# Tuning a helical minibinder against a phospholipase C/D domain protein

The binder in this story covers a mostly helical surface of a phospholipase C/D domain-containing protein from Chloroflexota. The patch is rich in arginines, with aromatic and aliphatic side chains among them and a glutamate-bearing loop to one side. The binder is 63 residues long and meets this surface with two helices.

Target sequence: MPNLPAHINLAMQTADVLQHPNLEAHLGYYLLGSTSPDIRVITRQSRELYHFTDLDFQHVGTGVAGMFGAHPELRDTGGLDGPTRAFVAGYITHLLADETYIFHLFRPYFGNRDVFEDATTGRLLDRALQLDLDREVWQRVGGWLENVEFAPERVHVDFLELGSLSKWRDWVFEVVNRGFTWNRLRFMARRIAAGDEEHPVIELVDEFLDRIPESLERIYDVVPREKVDDFKTRAVDSLVNAVGEYLD

Starting binder: NKDMLLDLYFQREELTWMFDSIEKAVKSGKTSPEEIIRQIKEFIGMLRMFIKALDEFIESLLQ

The predicted pose of the binder on its target:
Amino acid sequence: MPNLPAHINLAMQTADVLQHPNLEAHLGYYLLGSTSPDIRVITRQSRELYHFTDLDFQHVGTGVAGMFGAHPELRDTGGLDGPTRAFVAGYITHLLADETYIFHLFRPYFGNRDVFEDATTGRLLDRALQLDLDREVWQRVGGWLENVEFAPERVHVDFLELGSLSKWRDWVFEVVNRGFTWNRLRFMARRIAAGDEEHPVIELVDEFLDRIPESLERIYDVVPREKVDDFKTRAVDSLVNAVGEYLD
Amino acid sequence: NKDMLLDLYFQREELTWMFDSIEKAVKSGKTSPEEIIRQIKEFIGMLRMFIKALDEFIESLLQ
């Protein structure tokens, strides 16, 4: 699934297509909204609490439907103020981009045992592709976040506690401001290991990092670049349609 | 060395969130003992990885 810089970039591409006044007026809320389903990193709560579906969903859009089913007041844009409306629009972009990634990249390649016999290798290389997507846009995203405003108290979404959202804002700015490094893959690998210091992924990440750029090129030998480009196109099309419909 | 320090920073932040989650689970009285134990065991494993990363950082400074 895309990480914070890639999510922000897809959200910004969507906003550029739509040219919607509410997104322009409340850009910081929109961009932070595009990261906020991942707040579970801080809260340590289940994925379903923030993404409104598990990973075996049947259709792209399942999470958005789940969010509006659980919180129907968020569907009524006329009842929301500008910051909250823009935040929810960003939240929609994240849910759809995740599901598009899972459908078109994860399930066909990284989660496919005919492609990766060793499931741990597939999981690590999935994270490495996600990080390469972030690398492409990291500096640009940093530039956008530098100039936006986001006050957590202006966001009125029942399932997001103010204290958690304040910490999440600080984390997003800190991560982006520290810049890109391939060494971030170690952080992602440790989450795969989940406290098992003997987990095979620990050696795999060392080998991967030791052999960049060759190790990265091996991913694109298995997951063709045109399929990654197809994912990006499908994501933006889906996001534009859904956000445009949401905002009218 | 700067990349190692950044990695240590990320591990420290994650350990903090894990401990906060364990504390919240214990104080709530609504989380099963089995789930609390699972979280503590995960925390201990991540803490051991952090100690190992600190040892590696020391070695890098000695070179």

In the starting model, the binder's first helix runs along target residues W171, R178, F187 and R190 and reaches V41, I42 and R44. Its second helix also touches R44 and R190, and lies against the loop from A194 to E197.

Every structure and outcome here is a computed prediction, and none rests on a binding measurement. Each mutant is made from the working design, meaning the best one so far, and is compared with it.

## 1. W17->N

W17->N, in the binder's first helix, comes out behind in the prediction. The tryptophan lies across the target's V41, I42 and W171, while asparagine reaches only I42. Binder F10 also loses touch with W171. A small polar amide probably cannot replace the broad ring that covers this hydrophobic patch, so W17 stays.

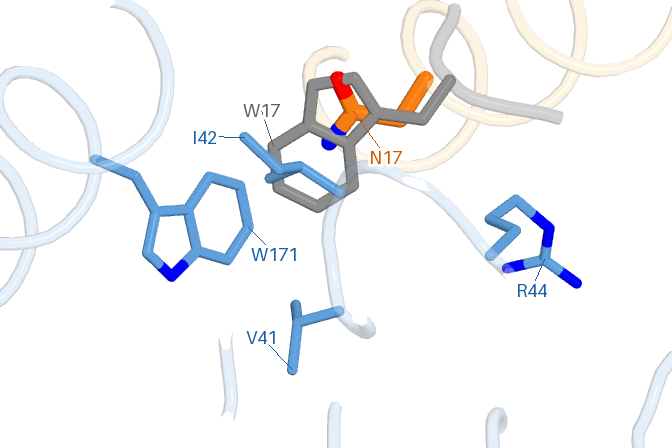
W17->N beside target V41, I42, R44 and W171, with the old side chain in gray, the new one in orange and target residues in blue. Dashes in these pictures mark polar contacts in a single prediction; the description keeps to bonds found in a majority of the models.

## 2. L6->F

With L6->F, near the start of the first helix, computed binding stays about level. Leucine rests against the target's R178. Phenylalanine keeps that contact and extends to T181, and binder F10 picks up target R184. There seems to be room for a larger hydrophobic group here, but the extra contact brings no clear benefit. The working design keeps L6.

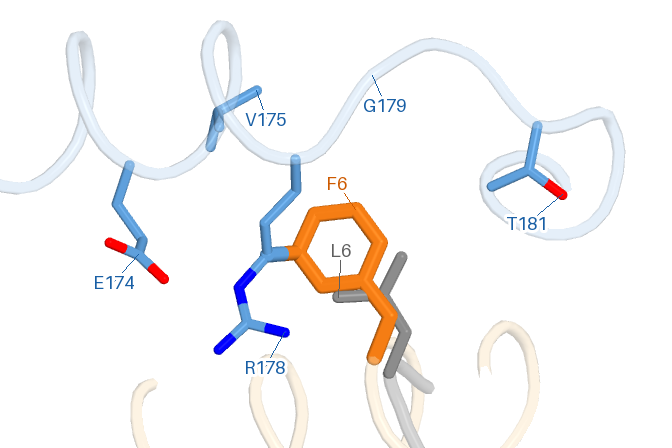
L6->F with target E174, V175, R178, G179 and T181.

## 3. E42->R

E42->R, in the second helix, is predicted to weaken binding severely. The glutamate forms a salt bridge with target R44 and sits against A194. With arginine there, the binder has no reliable placement on the target, so its new contacts cannot be read. The likely cause is that a positive charge now faces R44, turning attraction into repulsion. E42 is retained.

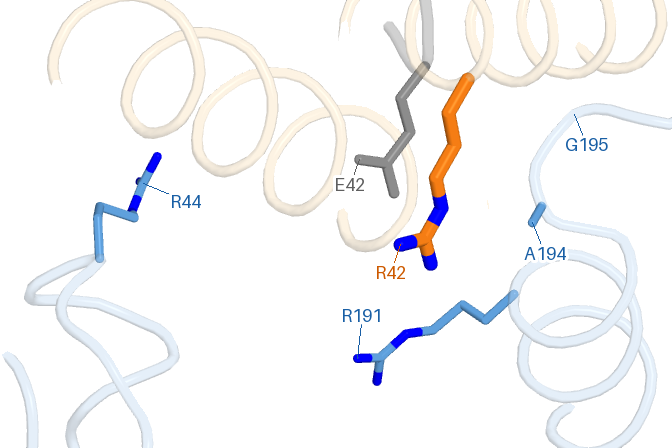
E42->R with target R44, R191, A194 and G195.

## 4. A53->S

The mutation A53->S is predicted to be harmless, though no real improvement. This second-helix alanine has no lasting contact with the target. Serine adds a hydroxyl that hydrogen bonds to target R190, and binder Y9 gains a hydrogen bond to target E174. Such bonds may do little more than replace those the same groups would make with water. The mutation is not carried forward.

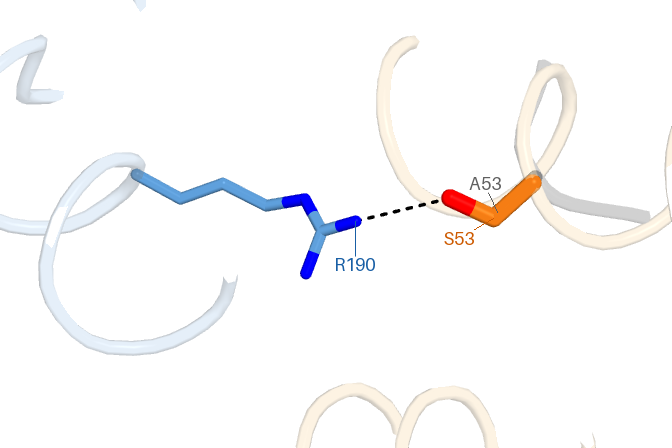
A53->S with target R190.

## 5. R48->E

Computed binding goes down sharply with R48->E. The arginine, on the second helix, lies against E197 in the target's loop, and the mutant yields no trustworthy model of the complex. Putting one carboxylate beside another is a plausible reason, although this swap alone cannot separate the arrival of a negative charge from the loss of what arginine provides.

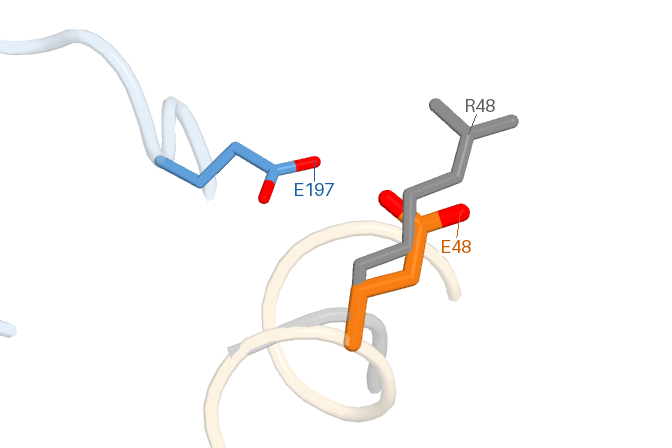
R48->E with target E197.

## 6. R48->V

R48->V, at the same position, also comes out far behind in the prediction. Arginine's contact with target E197 again gives way to an uncertain binding arrangement. Valine is uncharged, so repulsion cannot explain both results. It is short, nonpolar and a poorer helix former than arginine. What valine and a charged glutamate share is that neither side chain can donate a hydrogen bond to E197, which may be what matters. R48 stays.

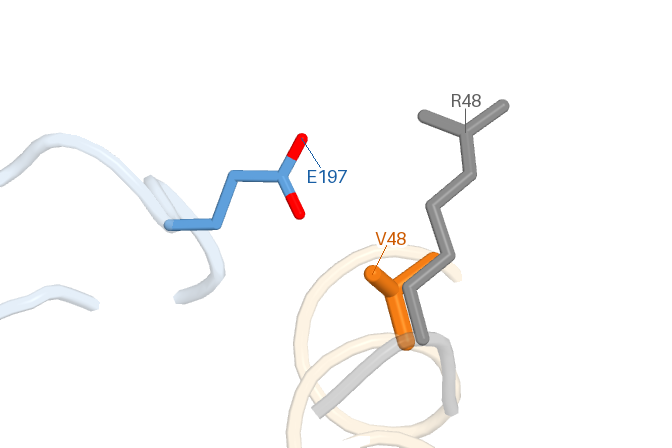
R48->V with target E197.

## 7. D7->K

Back on the first helix, D7->K is predicted to be very harmful. The aspartate makes a salt bridge with target R190, and with lysine the model cannot settle on where the binder sits. The swap removes a complementary charge and puts a positive one near both R190 and R186, and either change could account for the drop. D7 remains.

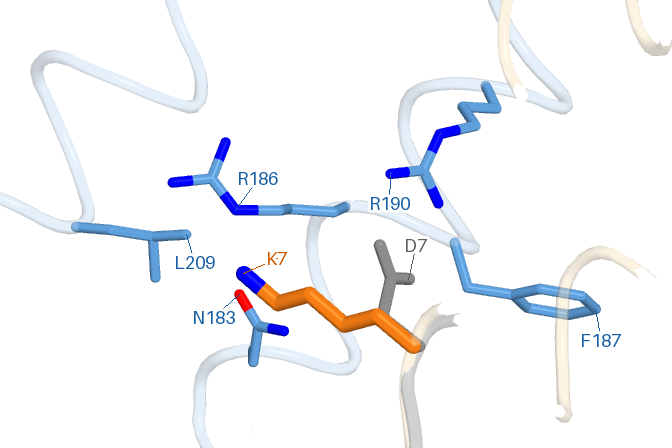
D7->K laid onto the earlier design's pose, with target N183, R186, F187, R190 and L209.

## 8. F10->W

F10->W is predicted to strengthen binding. Phenylalanine at this first-helix position contacts the target's W171 and F187. Tryptophan holds on to both and also reaches T181 and R184, while binder Y9 slips away from target R178. The larger ring system appears to fill space that phenylalanine leaves open, and its flat face is well suited to lying against aromatic rings and arginine side chains. This mutant becomes the working design, so the mutants that follow carry W10.

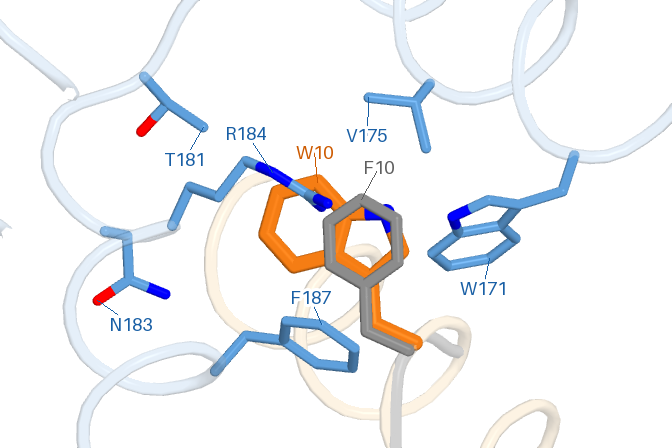
F10->W with target W171, V175, T181, N183, R184 and F187.

## 9. E14->L

The prediction puts E14->L far behind the working design. One helical turn beyond W10, the glutamate forms a salt bridge with target R44 and lies against F187 and R191. Leucine keeps only F187, and although binder Y9 regains target R178, that does not compensate. A hydrophobic side chain suits the aromatic neighbor, but the arginines probably need the carboxylate. E14 is kept.

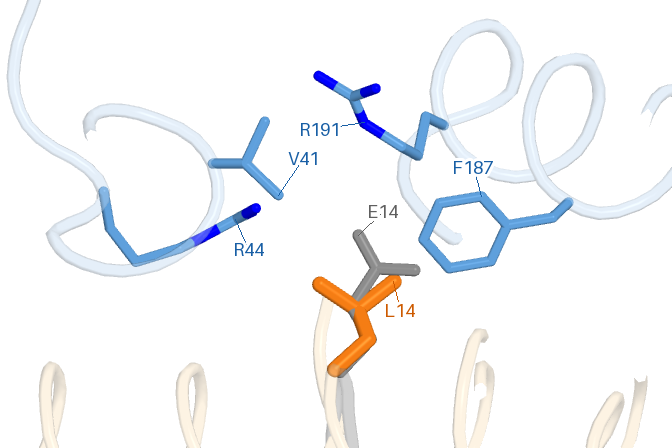
E14->L with target V41, R44, F187 and R191.

## 10. D3->H

At the tip of the first helix, D3->H makes computed binding go down a long way. In the working design, the aspartate hydrogen bonds to target T181 and sits against N183, with which it shares a backbone hydrogen bond. Histidine preserves the N183 contacts but loses the bond to T181.

That is a small visible change for so large a drop, and the lost charge may contribute. Aspartate is favorable near a helix's amino end, and it also complements this arginine-rich surface. D3 stays.

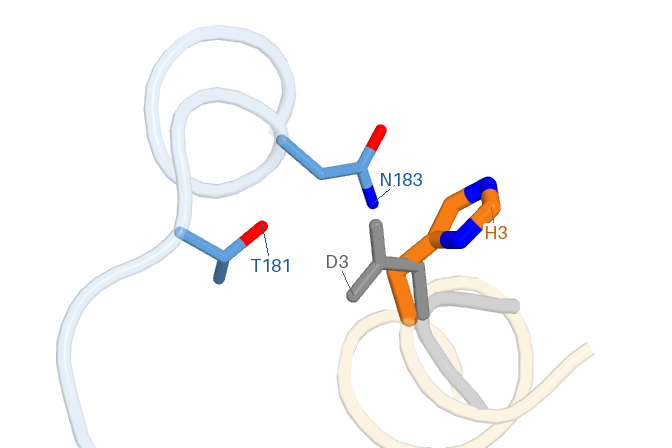
D3->H with target T181 and N183.

## 11. D20->K

D20->K, farther along the first helix, is predicted to weaken binding greatly. The aspartate only grazes target K167, yet the lysine mutant has no dependable placement on the target. So faint a contact does not explain the result. Repulsion from K167, or a less negative binder facing a positive surface, could be involved. The working design keeps D20.

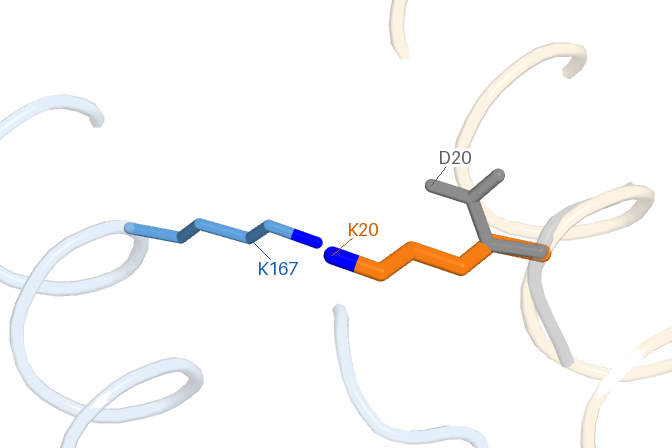
D20->K laid onto the earlier design's pose, with target K167.

## 12. Q11->E

Computed binding falls steeply with Q11->E. This first-helix glutamine rests against target R190, and glutamate leaves the structure of the complex in doubt. An acid beside an arginine looks attractive on paper, and the contacts offer no explanation. One possibility is that a new carboxylate between binder D7 and E14 crowds too much negative charge together. Q11 is retained.

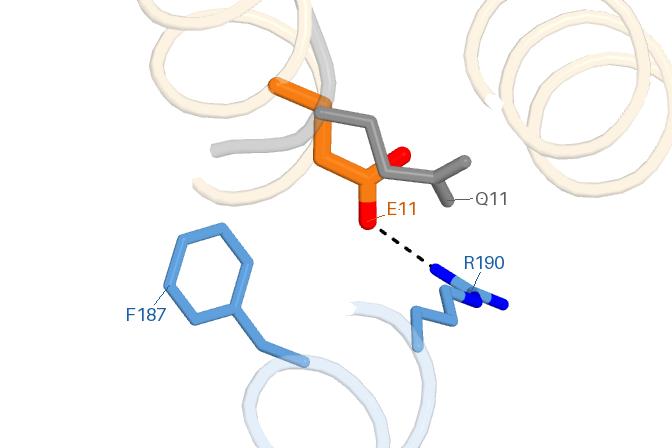
Q11->E with target F187 and R190.

## 13. D7->Y

D7->Y comes out far behind in the prediction. The aspartate's salt bridge with target R190 is no longer possible, and no convincing arrangement of the complex emerges. Tyrosine can stack on arginines and brings no positive charge, yet it fares poorly, as lysine does. Both are larger than aspartate and both lack its carboxylate, which suggests that this site prefers a compact acid. D7 stays.

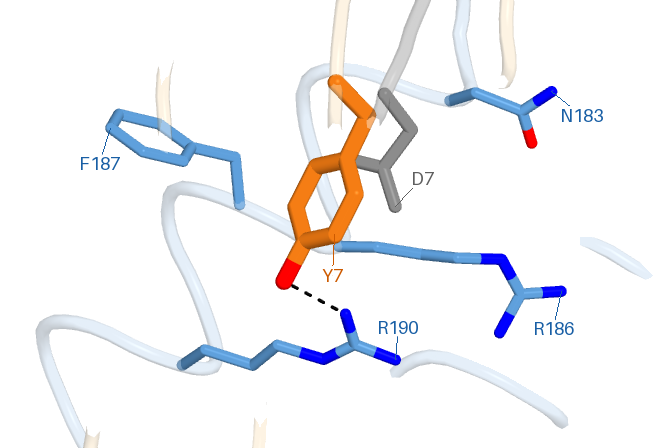
D7->Y with target N183, R186, F187 and R190.

## 14. I44->L

I44->L leaves computed binding essentially unchanged. Neither isoleucine nor leucine at this position on the binder's second helix makes a persistent contact with the target. Exchanging one hydrophobic side chain for another of the same size, away from the interface, probably changes little that the target can sense. The working design keeps I44.

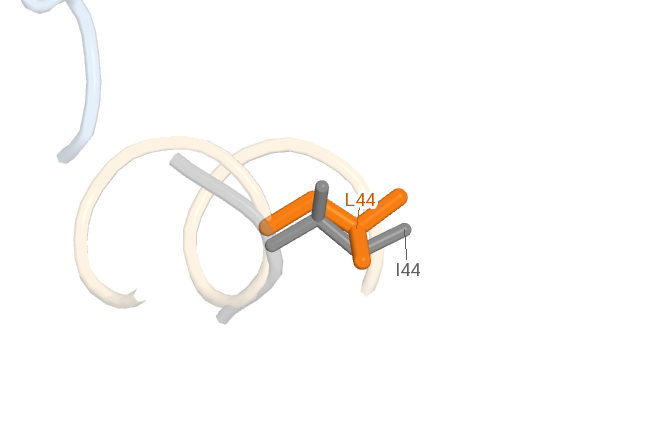
I44->L, with no target residue close enough to be drawn.

## 15. R48->H

R48->H is predicted to be harmless, finishing about even with the working design. Like arginine, histidine lies against target E197, and it also forms a hydrogen bond to it. Binder Y9 regains target R178 as well.

Histidine is mostly uncharged at neutral pH, so a full positive charge may be unnecessary here. Glutamate and valine were tried before W10 was in place, but the results together fit a preference for a side chain that can donate a hydrogen bond toward E197. With no clear gain, R48 stays.

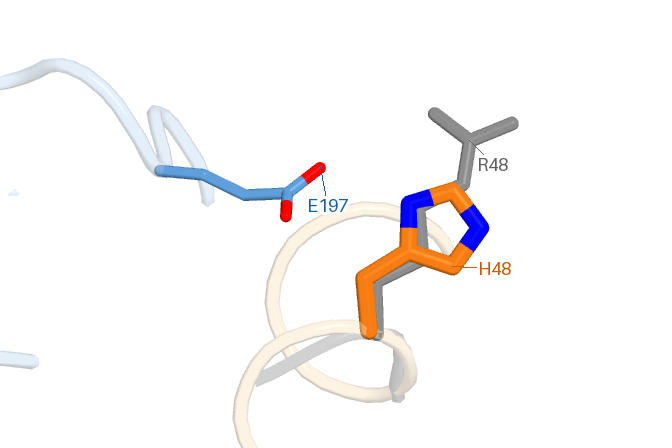
R48->H with target E197.

## 16. M46->N

The second-helix mutation M46->N comes out ahead in the prediction. Methionine leans on target R190 and G195, whereas asparagine trades those contacts for a hydrogen bond to the backbone of G195. Elsewhere, binder D7 gains contact with target R186, Y9 returns to R178, and M49 loses D196.

A loop's exposed backbone offers polar partners, and a short amide probably matches them better than a long, nonpolar methionine. The small shifts elsewhere may also contribute. N46 joins the working design.

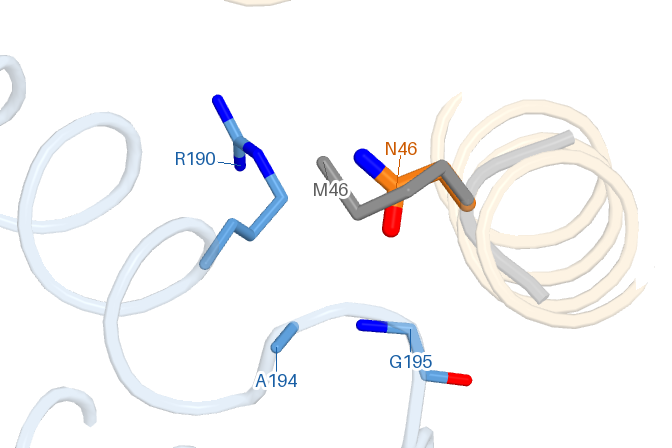
M46->N with target R190, A194 and G195.

## The resulting binder

The best design overall combines F10->W and M46->N. It comes out far ahead of the starting binder in the prediction, and its interface is modelled with confidence.

Final binder: NKDMLLDLYWQREELTWMFDSIEKAVKSGKTSPEEIIRQIKEFIGNLRMFIKALDEFIESLLQ

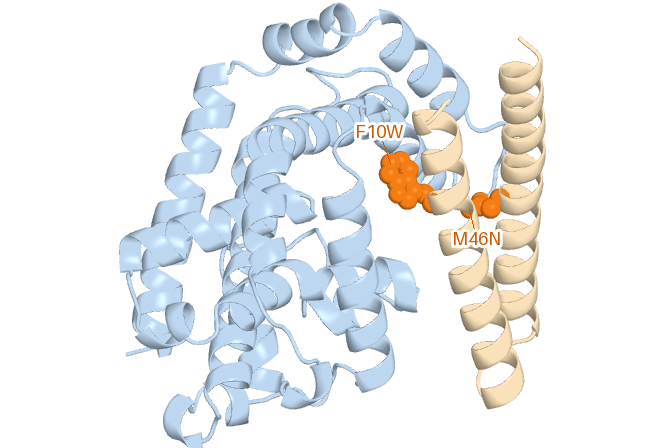
The whole final complex, with the target in pale blue, the binder in pale orange and the side chains that differ from the start as orange spheres.

## What this target wants from a binder

The predictions favor large aromatic side chains on the first helix. Binder W10 lies against target W171, T181, R184 and F187, and W17 covers V41, I42 and W171.

Around those rings, they favor acids in specific places. Binder D7 pairs with target R190, E14 with R44 and R191, and E42 with R44, while D3 hydrogen bonds to T181. D20 is also worth keeping, for less obvious reasons. Along the target's loop, the preference is for polar side chains: asparagine at binder position 46 for the G195 backbone, and arginine or histidine at 48 for E197.

The changes to avoid are a small polar residue at binder position 17, loss of the acid at 3, 7, 14, 20 or 42, and glutamate or valine at 48. Extra negative charge is no general recipe, since position 11 does far better as glutamine than as glutamate. Positions 6, 44 and 53 tolerate the swaps tried, and at 6 and 53 the added contacts bring no clear gain in predicted binding.